Substitutions in a nanobody modelled against a UmuD protein

The target is the UmuD protein of Halobacteriovoraceae, or a domain of it, which is processed to UmuD' and joins UmuC in error-prone SOS repair.

Target sequence: MNIIQVFKPKFNEQQKGLPLYCGELSCGLFGISDDFVESYLSLDELFMRNRESTFFVRASGDSMLPEIKNGDILIVDRSYKVLDQSIVAVFHNGNPLCKKFLQRENHILLRSLNKKYSDIQICDDDELQVFGVVIGVARDFRK

The starting binder is a nanobody (VHH) of 113 residues: EVQLVESGGGVVQPGGSLRLSCVASRISDSLSIMAWYRQTPGNQRDWLATILLEDITLYADSVKGRFTVSRDNAKNTVYLQMNSLRPEDTALYYCRDNEHEYWGQGTLVTVSS

Both chains are numbered sequentially, without an antibody numbering scheme. The site on the target comprises the N-terminal strand I3 to F7, the strand residues F55, F91, N95, P96 and Q129 to F131, and the loop residues K8, R78, N93, G94 and E127. None of these binders has been made or assayed, and all structures and binding effects are computed. Each candidate derives from the best design so far, the incumbent, and is compared with it. Substitutions always refer to the binder.

The first candidate combines L52R and L53I in CDR2. Binder L52 rests against target F91 and F131, while L53 only grazes target K8 and F55. The pair is predicted to be highly unfavorable for binding, and the starting design stays. No reliable pose emerges, so new contacts cannot be assigned. A long, charged arginine probably suits the aromatic surface poorly, although the substitutions are not separated here.

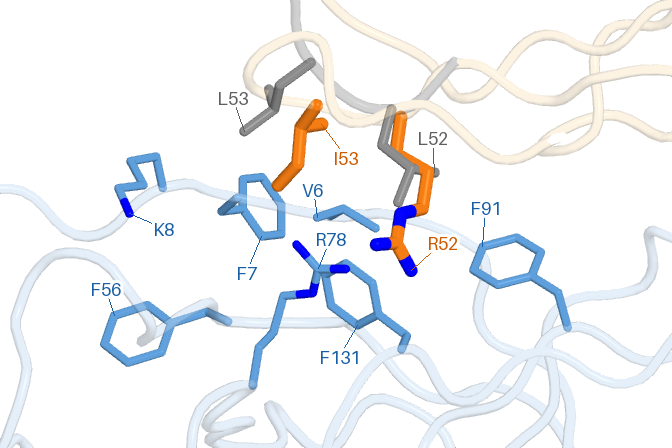
L52R and L53I laid onto the earlier design's pose near target V6, K8, F91 and F131, with old side chains gray, new ones orange and target residues blue. Each close-up shows one of several predicted models, with close polar atoms joined by dashes; the text follows the consensus of the predictions, so the two can differ.

N98A and E99S alter CDR3, where N98 lies against target P96 and E99 against target I4 and Q5. The computed verdict on this change is stabilizing for binding, and the candidate becomes the incumbent. A98 keeps the P96 contact, while S99 packs against I4 and hydrogen-bonds to its backbone. Elsewhere, binder Y37 gains a hydrogen bond to the backbone of target N93, binder R96 gains one to target N95, and binder W47 reaches target Q129. Smaller side chains may let the loop settle closer, but neither substitution can be credited alone.

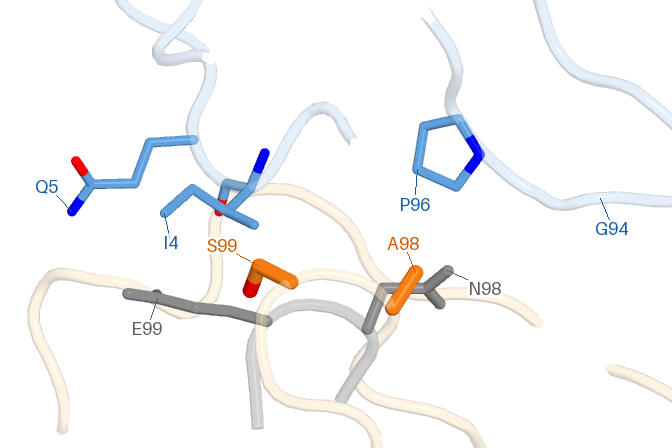
N98A and E99S beside target I4, Q5, G94 and P96.

D29S changes a CDR1 residue that has no persistent contact with the target. The modelled interaction keeps roughly the strength of the incumbent, which is retained. S29 just brushes target Q5, suggesting that this position is too peripheral for the loss of its charge to matter.

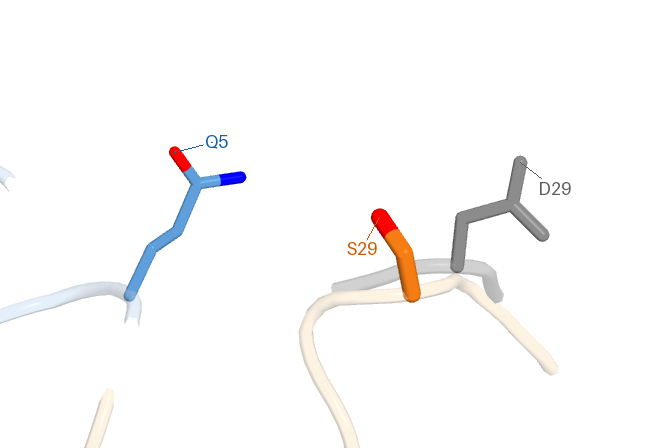
D29S near target Q5.

The next candidate pairs L58V in CDR2 with R96S in CDR3. L58 packs against target F91, and R96 hydrogen-bonds to target N95. This sequence is predicted to bind more loosely and is set aside. V58 touches F91 and Q129, and binder S32 adds packing on target V6, but S96 has no lasting contact. Binder Y37 also loses its bond to target N93, and binder W47 comes away from target E127 and Q129. The lost polar contacts are a plausible cause, though the shorter side chain at 58 may contribute.

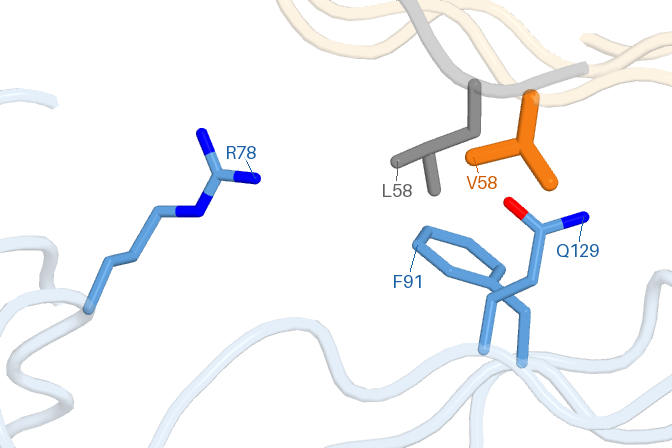
L58V with target R78, F91 and Q129.

L52H replaces, on its own, the leucine that meets target F91 and F131. Built from the incumbent, this variant is expected to be by far the weaker binder and is discarded. As with the arginine-containing candidate, the model finds no dependable pose. Both results suggest that this aromatic patch rejects a bulkier, polar side chain at binder position 52.

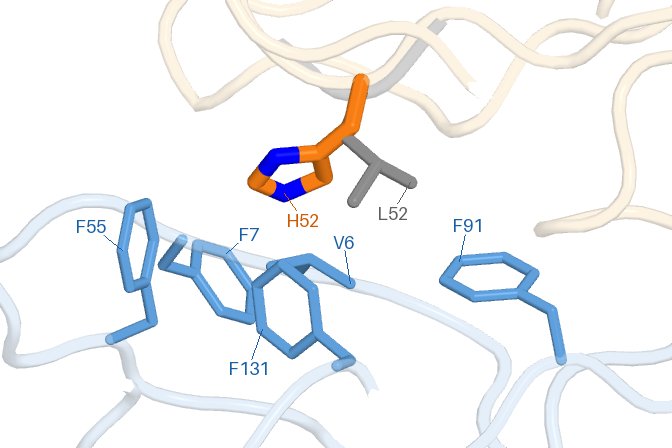
L52H among target V6, F55, F91 and F131.

L53Q changes the neighboring leucine, which in the incumbent lies against target V6, K8 and F55. Predicted binding after the substitution is about the same, so the leucine stays. Q53 only skims target V6 and F7, while binder E54 picks up target K8 and binder I33 shifts from target V6 to I4. These rearrangements may offset the lost packing, and position 53 appears more tolerant of polarity than 52.

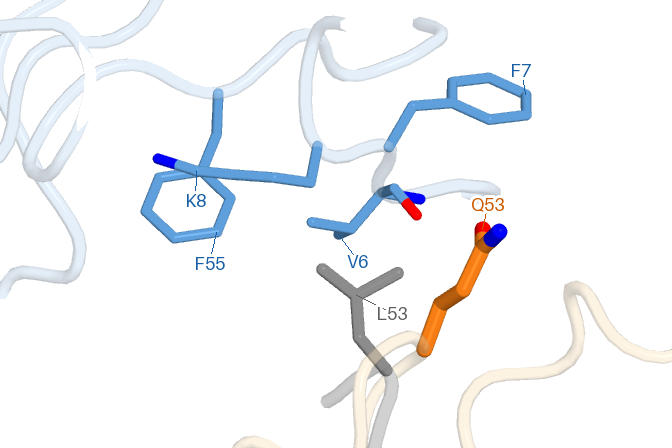
L53Q near target V6, F7, K8 and F55.

S99Y replaces the serine that packs against target I4 and hydrogen-bonds to its backbone. The substitution is computed to be unfavorable for binding and is not kept. Y99 still touches I4, but without the hydrogen bond. Binder Y37, W47 and L53 also lose their contacts with target N93, Q129 and F55, respectively. Such scattered losses suggest that the large ring disturbs the seating of the whole nanobody.

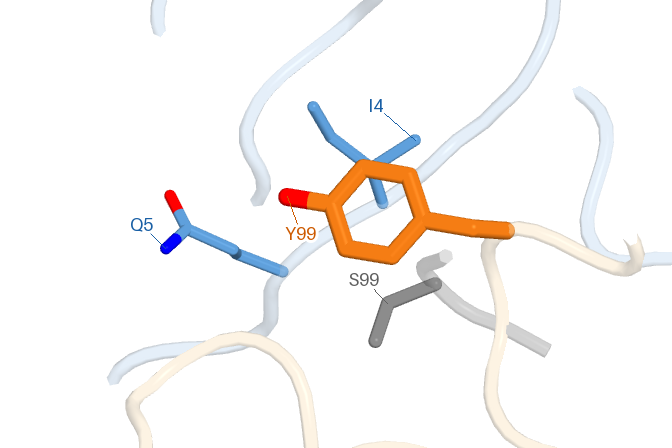
S99Y beside target I4 and Q5.

S32W and I33Y are introduced together in CDR1. S32 hydrogen-bonds to the backbone of target V6, and I33 contacts target I3, V6 and P96. The change is predicted to destabilize binding, leaving the incumbent in place. W32 lies along target I4 to V6 and bonds to the I4 backbone, while binder S99 loses its own bond there. Y33 meets target F91 and bonds to the backbone of G94. The new contacts apparently do not repay those displaced, but the cost cannot be assigned to either ring.

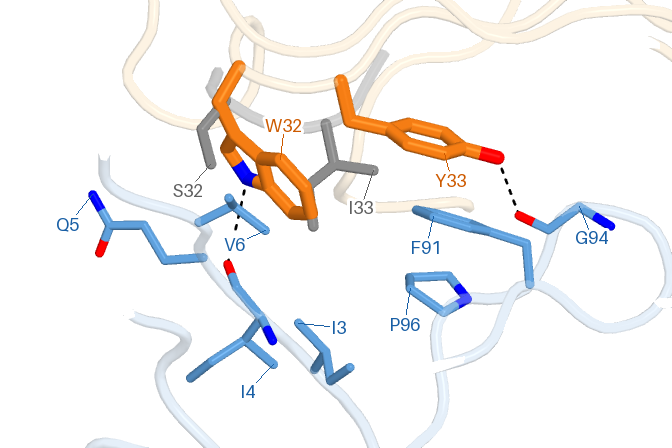
S32W and I33Y with target I3 to V6, F91, G94 and P96.

L58T acts alone on the leucine that rests against target F91. The modelled interaction loses strength against the incumbent, and the candidate is dropped. T58 hydrogen-bonds to target Q129 but no longer packs on F91. Covering that ring is probably worth more than a polar bond that must compete with water.

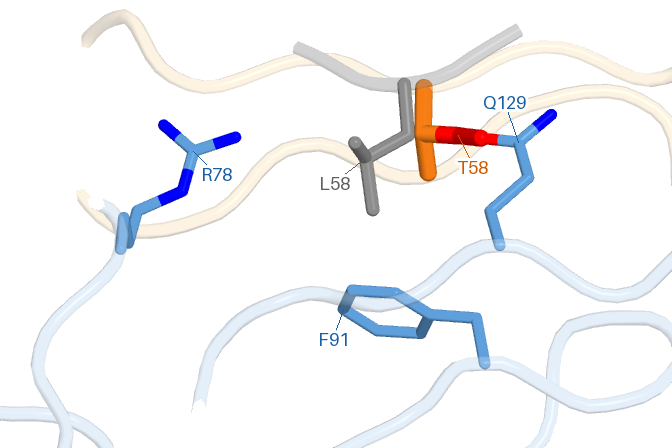
L58T with target R78, F91 and Q129.

S32Y again replaces the serine bonded to the backbone of target V6, this time with I33 intact. The sequence is expected to bind with essentially unchanged tightness and is not adopted. Y32 gives up the hydrogen bond and lies against target Q5. The exchange seems even, so position 32 can accommodate at least this aromatic residue.

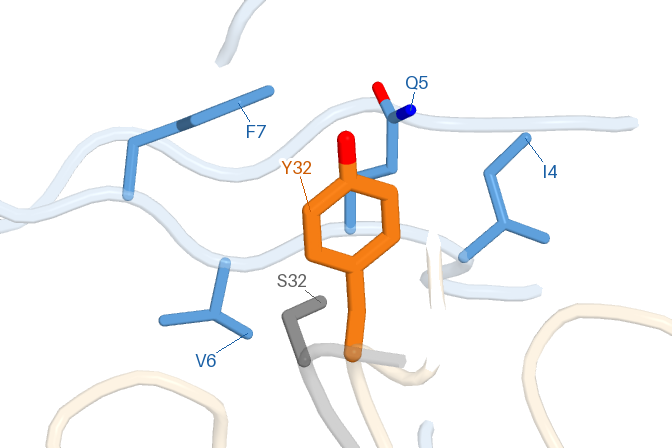
S32Y along target I4, Q5, V6 and F7.

I56A shortens a CDR2 side chain that packs against target F55. This variant of the incumbent is predicted to be the weaker binder, so isoleucine remains. A56 makes no sustained contact, and a new contact between binder I33 and target I4 does not compensate. A methyl group is probably too short to shield the phenylalanine.

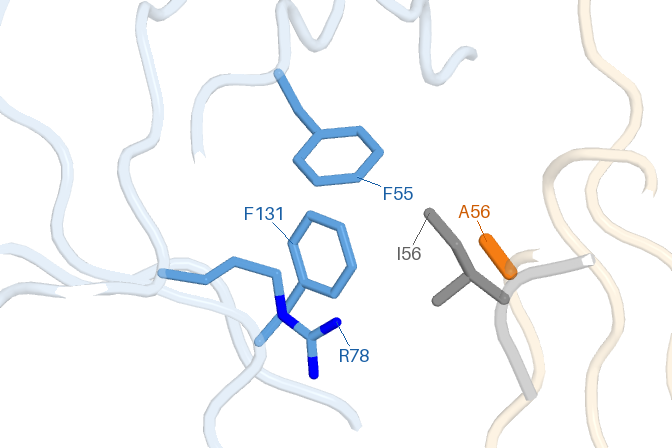
I56A near target F55, R78 and F131.

R96N and S99W change the CDR3 residues that hydrogen-bond to target N95 and the I4 backbone, respectively. Computed binding after the pair is much weaker, and neither is carried forward. N96 has no stable contact, and W99 packs on I4 without the bond. Binder Y37 loses target N93 and binder L53 loses target F55, as with tyrosine at 99. Crowding at 99 and lost reach at 96 may compound each other, though their shares are unknown.

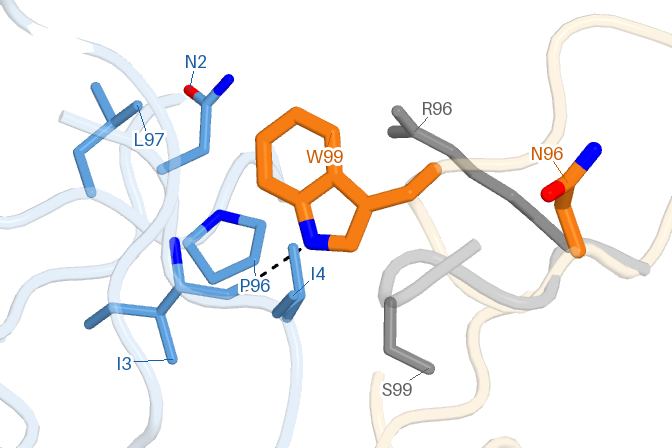
R96N and S99W near target I3, I4, P96 and L97, with the old binder laid onto the new pose.

L52V returns to the leucine facing target F91 and F131. The substitution is predicted to be favorable for binding and gives the new incumbent. V52 keeps both aromatic contacts and adds target V6. Binder S32 now packs against V6 too, and binder I33 trades target I3 for F91. A compact nonpolar residue probably lets the surfaces close more snugly, consistent with the poor results for histidine and the arginine-containing pair.

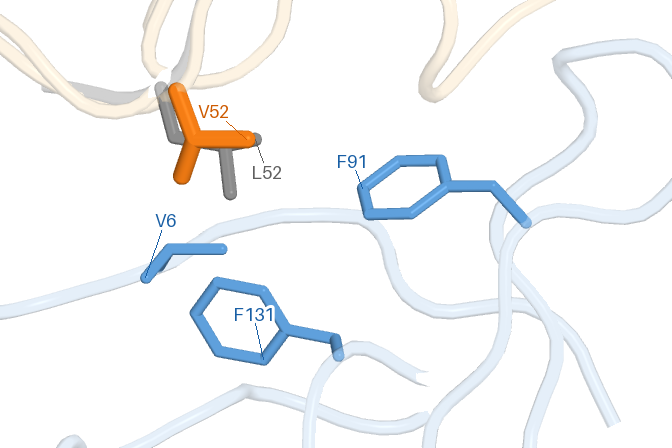
L52V among target V6, F91 and F131.

S99T adds a methyl group to the serine that touches target I4 and bonds to its backbone. The computed verdict is approximately neutral for binding, and serine is retained. T99 packs against I4 without the hydrogen bond. Since the aromatic replacements fare worse, small size may matter more here than the bond itself.

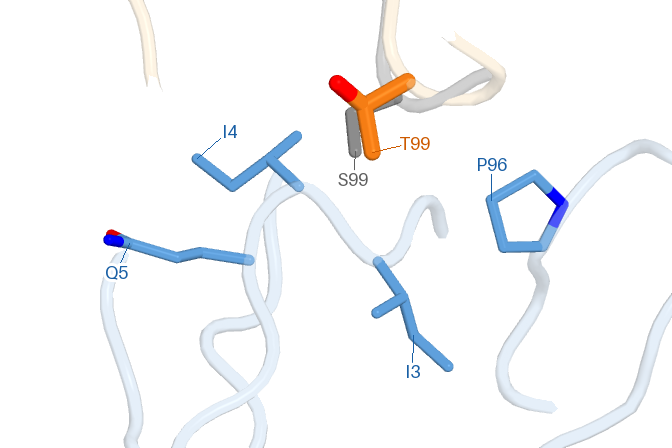
S99T beside target I3, I4, Q5 and P96.

L58H changes a leucine that now contacts both target F91 and Q129. The predicted interaction roughly matches the incumbent in strength, so no replacement follows. H58 preserves both contacts. Unlike threonine, histidine seems large enough to keep F91 covered despite its polarity.

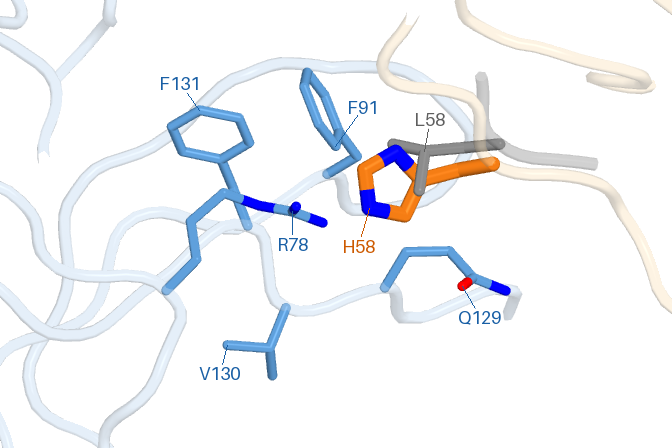
L58H with target R78, F91, Q129 and F131.

L58F replaces the same leucine against target F91 and Q129. This sequence is predicted to bind more tightly and becomes the incumbent. F58 keeps both contacts and extends to target F131, while binder L53 picks up target K8. The broad nonpolar ring likely covers more of the aromatic patch than the other residues tried here.

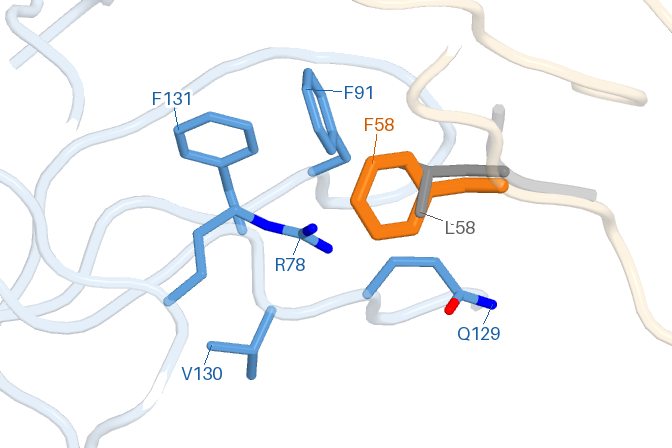
L58F with target R78, F91, Q129 and F131.

I56E is combined with S99L. I56 rests on target F55 and F131, and S99 packs and bonds at target I4. Built from the incumbent, the variant is expected to be the weaker binder and is not kept. E56 retains F55 and forms a salt bridge with target R78, but leaves F131. L99 touches target I3 and I4 without the backbone bond. Binder F58 reaches R78, binder S30 loses its packing on target Q5, and binder D61 no longer sits close to the like charge of target E127. The apparent electrostatic gains may be outweighed by charge beside the aromatic patch, bulk at 99, or both.

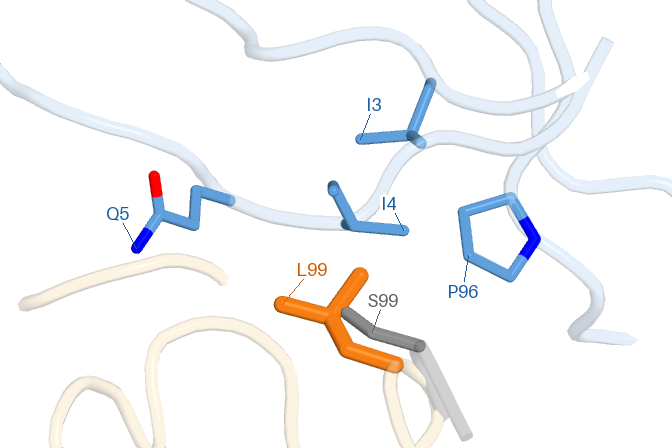
S99L beside target I3, I4, Q5 and P96.

The best design overall carries L52V, L58F, N98A and E99S. It is predicted to bind far better than the starting nanobody, and its interface is modelled with confidence.

Final sequence: EVQLVESGGGVVQPGGSLRLSCVASRISDSLSIMAWYRQTPGNQRDWLATIVLEDITFYADSVKGRFTVSRDNAKNTVYLQMNSLRPEDTALYYCRDASHEYWGQGTLVTVSS

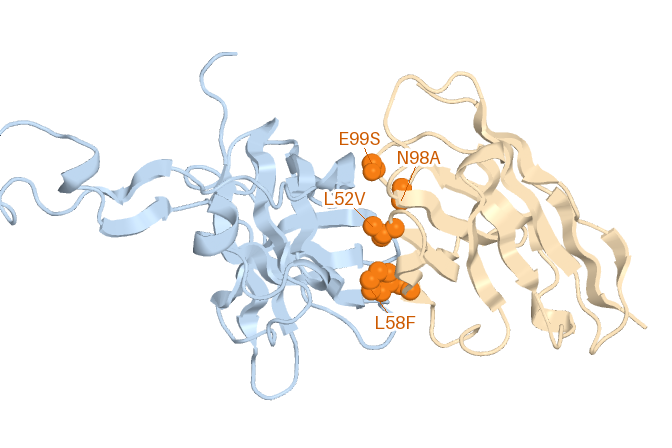
The whole final complex, with the target pale blue, the binder pale orange and side chains that differ from the start as orange spheres.

The predictions favor a binder that covers target F55, F91 and F131 with nonpolar CDR2 side chains of well-matched size: compact valine at 52, isoleucine at 56 and phenylalanine at 58. Along the target's N-terminal strand, they favor small serine or threonine at binder 99, introduced as serine alongside A98, with I33 kept against target V6, F91 and P96. Binder R96 and Y37 supply hydrogen bonds to target N95 and the N93 backbone, although the value of arginine is inferred only from paired substitutions. Binder W47 packs beside them, and the backbones of binder Y59 and D61 bond to target Q129 and E127. Binder positions 29, 32 and 53 tolerate the single substitutions tried. The predictions disfavor bulky polar residues at 52, truncation at 56, a short polar residue at 58 and large side chains at 99, and a new hydrogen bond or salt bridge is not expected to make up for lost aromatic packing.